# Mutating a minibinder against a CopG family regulator

The target is a CopG family transcriptional regulator from Campylobacterales, or possibly one domain of it: MKKTLFLTLVAATLSYAQMAKEMTVYKTPYCGCCGEWVKAMKKEGFKINTIVKNDINDIKQQNGITAGTSSCHTALIDGYVIEGHVDYSAIKRLLTDKPKDVKGLTVPGMVVGSPGMEMGNKKDPYNILAIKKDGTTEIYEKH

The starting design is a 74-residue minibinder: EYDFEKLSFEQMRKLFEIIKEKHGLNVYFKLFSLYWPYYRYEKEGKGDKKLYELAKKEMDKLYKEYKEEVKEVQ

Folding the sequences together gives this model.
């Protein structure tokens, strides 16, 4: 009896989105704000693999991070580099749009009030920069 | 003596800008990364106590390297 092959494909189960994108985060052992950023990303649904090293400059160089785009931690997800305290909404948009000319996002430096850098009610303005594959940068979001 | 614990938040921000200009990004990231868990726990009662204790110990070691810069913001 070979006529009952097609189970109902139950495509309905596919509406369950696979939200557990894995992000690898490189940070130093002393970076508390890096740890708070990781907690915020976990809360938003990322699976985080944290790699603790005393020096992460090699990872930055391997991923096209320069002095002008550098921050306290470097994360890798889905082929993109996420440098520093980048907002979840920007990362989500990047992973949805999958722009072909972008290598990653950065919030350079350590900006008071950015995600994981909360210090009371203080918030300094900052830009999230897109790092282009040609090595240039452009404003991705203004904050 | 000189004591990071006695600096106000605004004095610490000024210190970090001086450190960045005089000593470069790696030193700046290191110092600010240590100060942040110290500040959160000491000033706001938030964060991981073990991380705070480690950060405080490391800051006690480093403050004498930058005592002239600490003096500049006081």
């Amino acid at each position: 009896m070979k006529k009952t092959l097609f189970l109902t494909l139950v495509a309905a189960t596919l509406s369950y989105a696979q939200m557990a994108k894995e992000m690898t985060v490189y940070k130093t052992p002393y970076c508390g704000c890096c740890g708070e950023w990781v907690k915020a990303m976990k809360k938003e649904g990322f699976k985080i693999n944290t790699i603790v090293k005393n020096d992460i400059n090699d990872i930055k160089q391997q991923n096209g991070i320069t002095a002008g785009t550098s921050s306290c931690h470097t994360a890798l997800i889905d082929g993109y580099v996420i440098e520093g305290h980048v907002d979840y909404s920007a990362i989500k948009r990047l992973l949805t749009d999958k722009p072909k000319d972008v290598k990653g996002l950065t919030v350079p430096g350590m900006v008071v009030g950015s995600p994981g850098m909360e210090m009371g009610n203080k918030k300094d303005p900052y830009n999230i920069l897109a790092i282009k594959k040609d090595g240039t940068t452009e404003i991705y979001e203004k904050h | 003596e000189y004591d990071f614990e006695k600096l106000s938040f605004e004095q610490m921000r000024k210190l970090f800008e001086i450190i960045k200009e005089k000593h470069g990004l790696n030193v700046y990231f290191k110092l600010f990364s240590l100060y942040w868990p110290y500040y959160r726990y000491e000033k706001e009662g938030k964060g991981d106590k073990k991380l705070y204790e480690l950060a405080k110990k490391e800051m006690d070691k480093l403050y004498k390297e930058y005592k002239e810069e600490v003096k500049e913001v006081q």

The site is mostly loops. On the target, it includes the stretch from Y30 to C33, a patch around S70, S71 and C72, and a run of greasy methionines: M110, M117 and M119. The binder lays its second helix across this surface, while its first helix reaches the target's K122 and D124.

All structures and binding effects here come from prediction, with no laboratory measurement behind them. Each variant is built on the best design so far and compared with it.

## W36L

Replacing tryptophan with leucine in the binder's second helix is expected to help. The smaller side chain gives up the target's G32 and E36 but keeps C33, M117 and M119. Meanwhile, binder R40 gains a salt bridge and a backbone hydrogen bond with target E118. Leucine seems to cover the greasy part well enough, and may let its neighbours settle closer. W36L is carried forward.

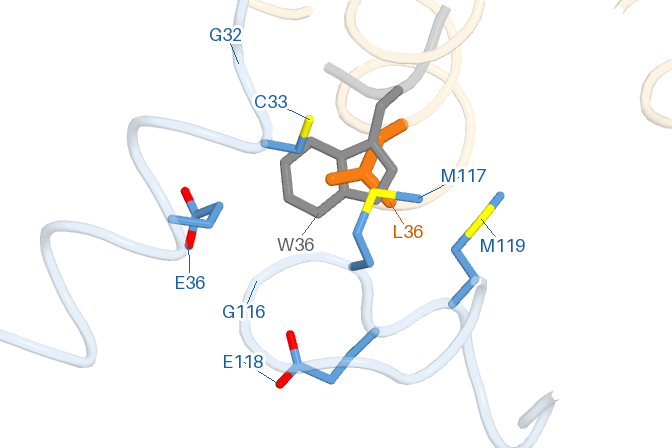
W36L near target C33, M117 and M119, with the old side chain gray, the new one orange and target residues blue. Dashes in these pictures mark polar contacts in a single prediction; the description keeps to bonds found in a majority of the models.

## F29L and E58Q

This pair is expected to hurt. Leucine keeps most of the phenylalanine's contacts but no longer reaches target C72, and binder Y28 stops packing against target M110. In the third helix, Q58 rests more fully on target Y30 than the glutamate did. The lost ring is a plausible cause, though the two mutations aren't separated here. Neither is kept.

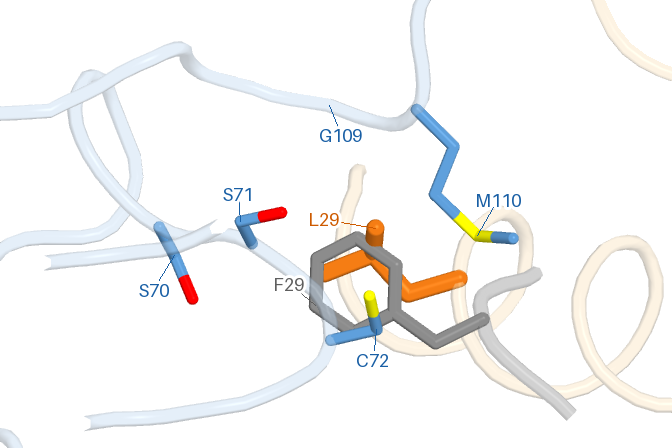
F29L beside target S70, S71, C72, G109 and M110.

## L25M and Y28V

Together, these mutations are expected to hurt binding, and both are dropped. Binder position 25 trades target A67 for G109. The tyrosine at 28 had packed against target M110 and hydrogen-bonded to its backbone, whereas the short valine only grazes that residue and has no hydroxyl to offer.

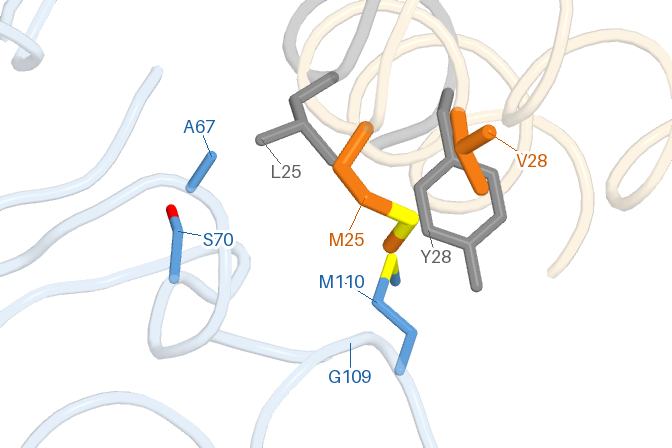
L25M and Y28V with target A67, S70, G109 and M110.

## K30V and Y39F

The variant is expected to hurt a great deal. Binder K30 lay against target Y30, but valine finds no stable partner. F39 still packs against target M119, although binder F9 loses its contact there. Lysine's long carbon chain may suit the target's ring better than a stubby valine, which is also less comfortable in a helix. The missing tyrosine hydroxyl could matter too.

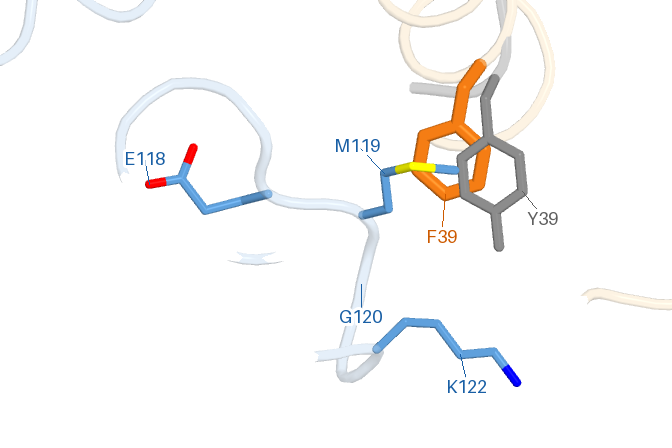
Y39F next to target E118, M119, G120 and K122.

## F32K

Lysine at binder position 32 is expected to hurt badly. The phenylalanine sat among target M110, V112 and M117. Lysine keeps only M110, adding a hydrogen bond to its backbone, and binder Y28 loses its packing on the same residue. One hydrogen bond is probably poor payment for removing a ring from a hydrophobic patch and putting a charge there.

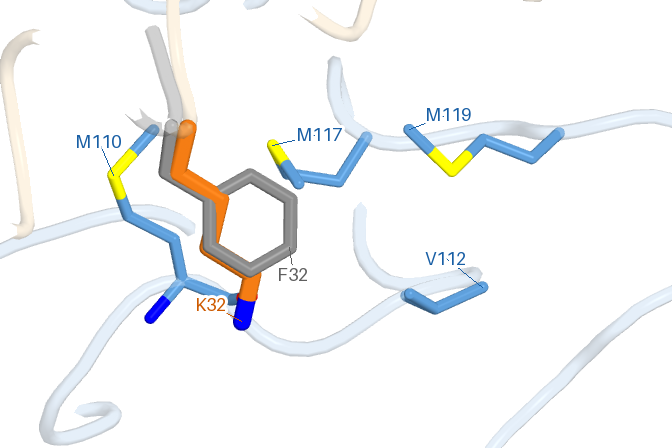
F32K among target M110, V112, M117 and M119.

## Y28L

On its own, this mutation is expected to hurt. Leucine makes no lasting contact with the target, so both the packing and the backbone hydrogen bond at target M110 disappear. Being hydrophobic is apparently not enough here: the position seems to need tyrosine's reach, its hydroxyl, or both.

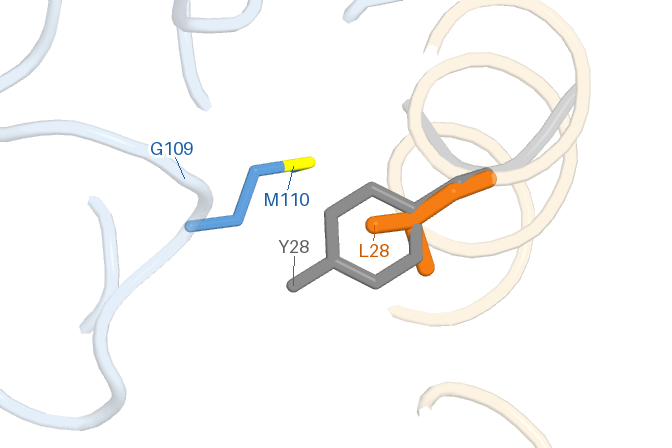
Y28L beside target G109 and M110.

## K30V and S33V

These two valines are expected to hurt severely. Binder K30 and S33 had rested on target Y30 and C31, respectively, but the variant cannot be placed on the target with confidence, so its contacts explain nothing. Two beta-branched residues a turn apart might strain the helix. K30V has now appeared in two large setbacks, though never alone.

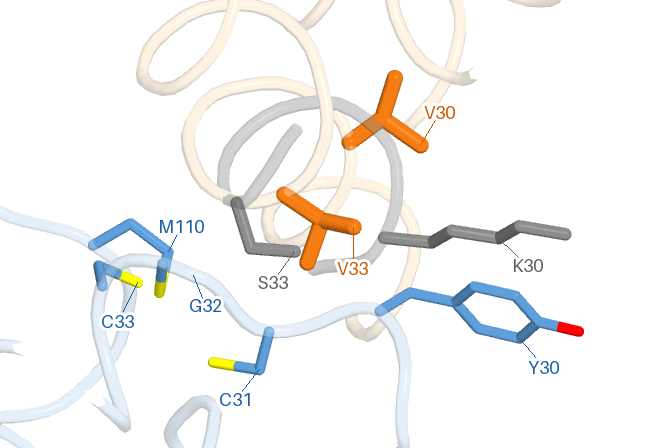
S33V and K30V near target Y30, C31, G32 and C33.

## F29V

Shrinking binder F29 to valine is expected to hurt. The valine loses target S70, while binder K30 and S33 slip off target Y30 and C31, and the salt bridge from binder R40 to target E118 breaks. New contacts from binder E10 and L25 don't make up for it. The ring may help seat the whole helix, and F29 stays.

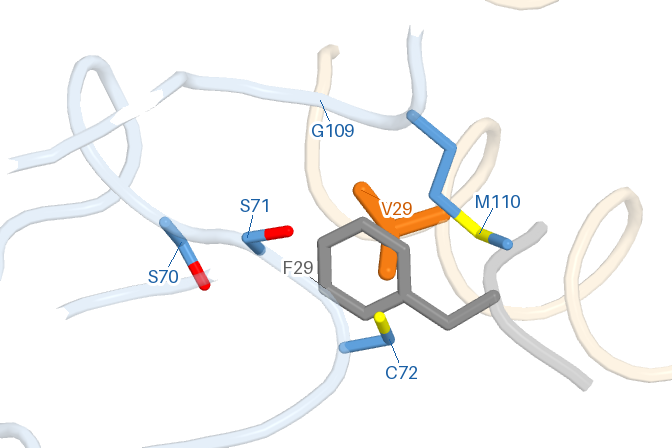
F29V facing target S70, S71, C72, G109 and M110.

## L34Y and P37N

This pair is expected to help. Binder L34 only brushed target Y30, and the larger tyrosine now packs against it. P37 had little contact with target G32, whereas N37 hydrogen-bonds to the backbone of target Y30. Binder R40 does lose its backbone hydrogen bond to target E118.

An aromatic partner, a polar group for exposed backbone and the removal of a proline from the helix could each contribute. Both mutations join W36L in the best design so far.

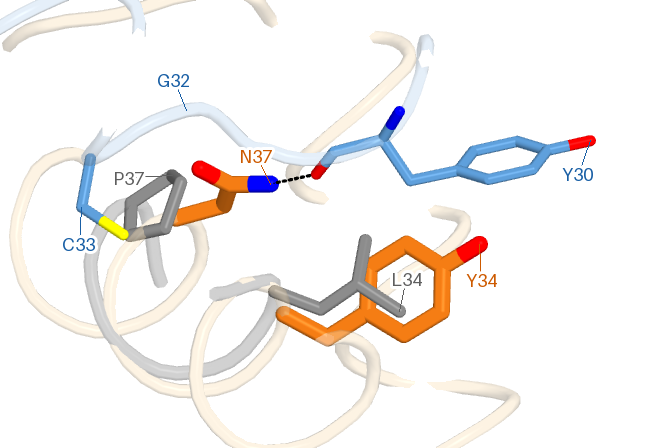
P37N and L34Y beside target Y30, G32 and C33.

## N26F and F32E

The combination is expected to hurt greatly. Binder F26 merely skims target N54 and N57, little more than the asparagine managed. E32 keeps target M110 but loses V112 and M117, and binder Y28 again stops packing against M110. The resemblance to F32K suggests that this patch dislikes either charge, although N26F may share the blame.

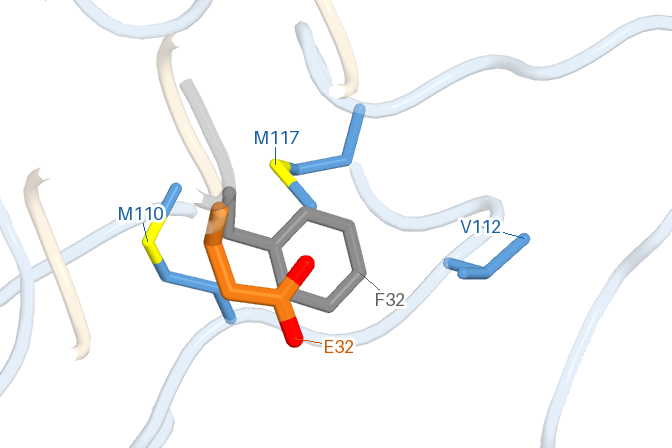
F32E with target M110, V112 and M117.

## F29A

Alanine at binder position 29 is expected to hurt by a wide margin. It keeps target M110 but loses S70, S71, C72 and G109. Farther along the helix, binder Y34 and N37 both let go of target Y30, and a few new contacts elsewhere don't compensate. A methyl group probably leaves too much of the ring's space empty.

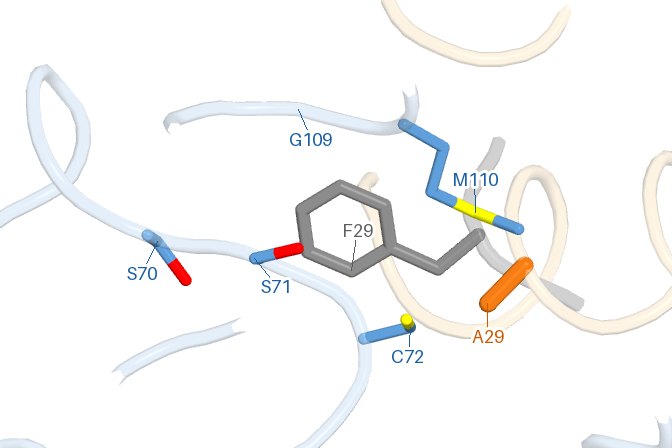
F29A opposite target S70, S71, C72, G109 and M110.

## Y35F and R40W

These mutations are expected to make little difference. Binder position 35 packs against target M119 with or without its hydroxyl. Tryptophan at 40 keeps arginine's contact with target E36, adds G32 and C33, and moves the backbone hydrogen bond from G116 to E118. However, binder N37 loses its bond to target Y30. Gains and losses may cancel, and the best design so far is unchanged.

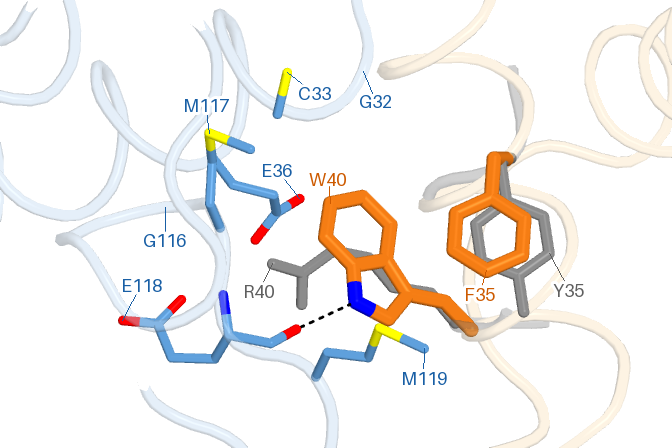
R40W and Y35F near target G32, C33, E36, E118 and M119.

## F29V and Y39V

Swapping both rings for valine is expected to hurt heavily. Binder V29 misses target S70 and G109, and V39 hardly reaches the M119 that tyrosine covered. F29V alone was a milder setback, which hints that bulk at 39 matters too, though that comparison was made before L34Y and P37N were added.

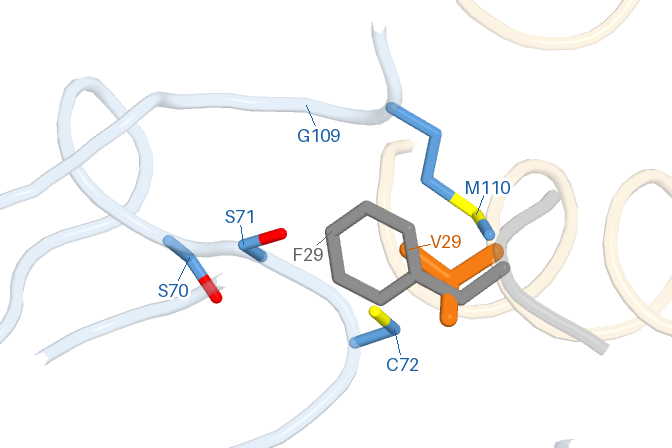
F29V against target S70, S71, C72, G109 and M110.

## Y28R and E44P

This variant is expected to hurt a lot. Binder Y28 had packed against target M110, while E44 lay at the fringe near G120. No reliable bound arrangement emerges, so the cause is open. Arginine brings a charge to a greasy spot, and proline could disrupt the second helix.

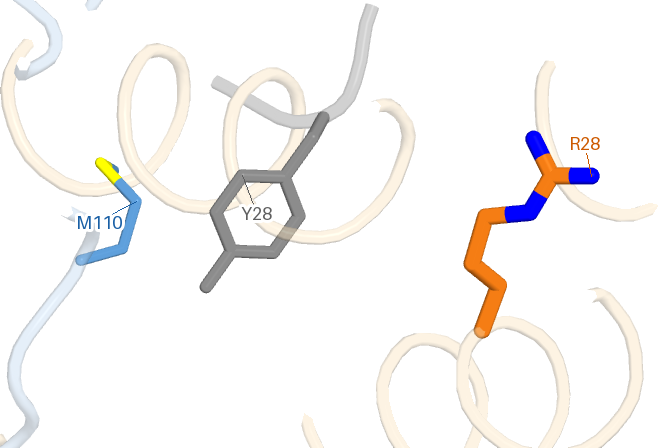
Y28R beside target M110, with the variant overlaid on the earlier design's pose.

## R13Y and Y39H

Here the mutations are expected to hurt sharply. Binder R13, in the first helix, formed a salt bridge with target D124, which neutral tyrosine cannot do. Histidine is smaller and more polar than the Y39 that lay on target M119. Either could matter, but the modelled complex is too uncertain to say.

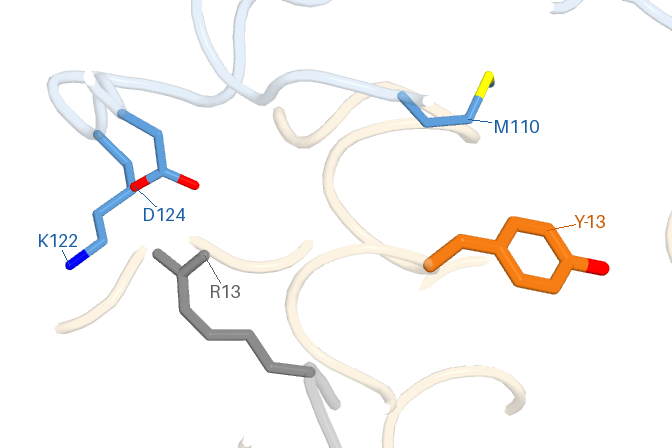
R13Y near target K122 and D124, with the variant superimposed on the earlier design's pose.

## S33M

Methionine at binder position 33 is expected to hurt. Serine touched target C31, and the longer side chain adds Y30 and C72, so the contacts alone don't explain the result. The space may simply suit something small. Touching more of the target does not guarantee a better fit, and the serine stays.

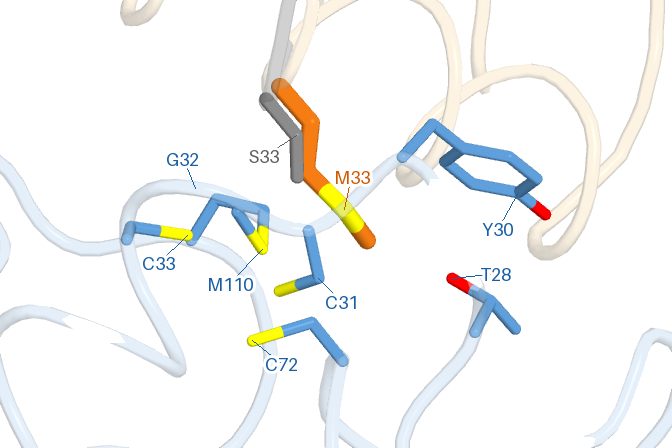
S33M among target Y30, C31 and C72.

## N26D and R40D

The two aspartates are expected to help. Binder N26 was only just in contact with target N57, and D26 forms a hydrogen bond with it, as suits a carboxylate facing an amide. D40 gives up arginine's packing on target E36 and its backbone bond to G116, and only grazes E118. Binder Y35 also leaves target M119.

The new hydrogen bond is the most visible gain, but neither mutation is tried alone. Both are carried forward.

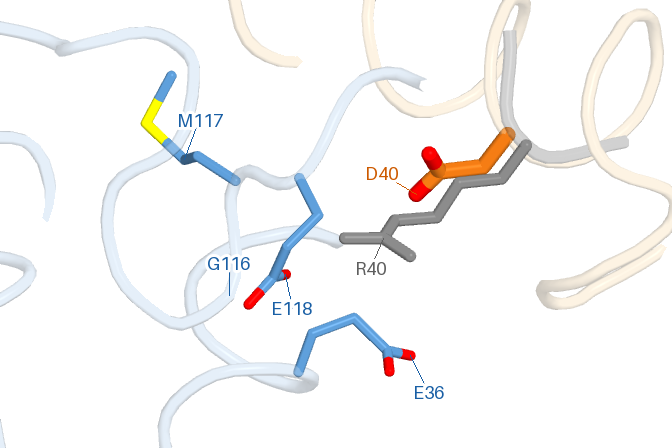
R40D near target E36, G116, M117 and E118.

## D40E

Lengthening the binder's D40 by one carbon is expected to hurt substantially. Glutamate brings its negative charge close to target E36. Binder Y28 loses its backbone hydrogen bond to target M110, and binder N37 loses those to Y30 and G32, despite new contacts from binder Y35 and Y39. Repulsion that the shorter aspartate avoids may be shifting the helix. D40 stays.

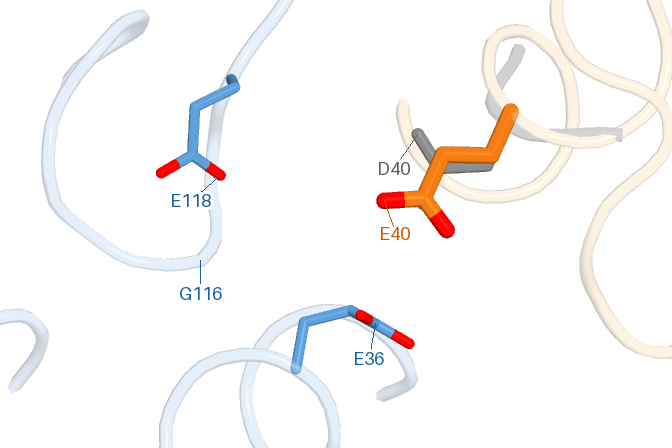
D40E with target E36, G116 and E118.

## The final design

The best design overall carries N26D, L34Y, W36L, P37N and R40D: EYDFEKLSFEQMRKLFEIIKEKHGLDVYFKLFSYYLNYYDYEKEGKGDKKLYELAKKEMDKLYKEYKEEVKEVQ

It is expected to bind far better than the starting design, and its interface is predicted with confidence.

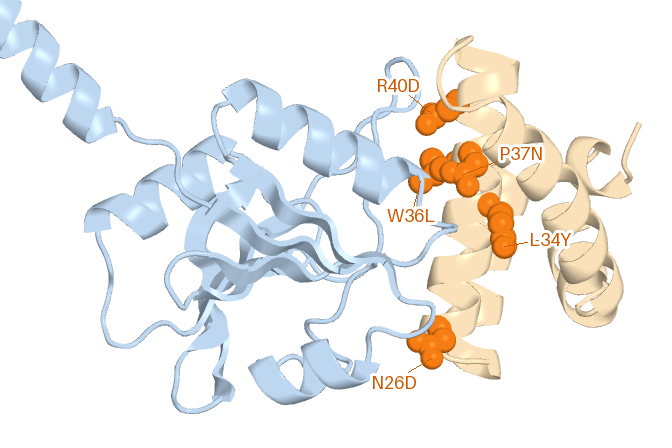
The final complex, with the target pale blue, the binder pale orange and side chains that differ from the start as orange spheres.

## What this target wants

The predictions favor an aromatic core on the binder's second helix. F29 fills the space by target S70 to C72, F32 covers target M110 and M117, and Y28 both packs against M110 and hydrogen-bonds to its backbone. These positions have the clearest evidence, since single mutations at each are expected to hurt. At binder position 36, leucine is preferred to tryptophan against target C33, M117 and M119.

Around that core, the favored design has Y34 on target Y30, N37 bonding to the backbone of target Y30 and G32, and D26 paired with target N57. It also keeps binder Y39 on target M119 and the salt bridge from binder R13 to target D124. These residues were only ever changed in pairs, so their individual worth is less certain.

The predictions argue against shrinking the core rings, putting a charge at binder position 32 or replacing the small S33 with methionine, and they suggest caution with valine at 30. Position 40 accepts quite different side chains, including a short aspartate, but is disfavored as a glutamate that reaches toward the target's E36.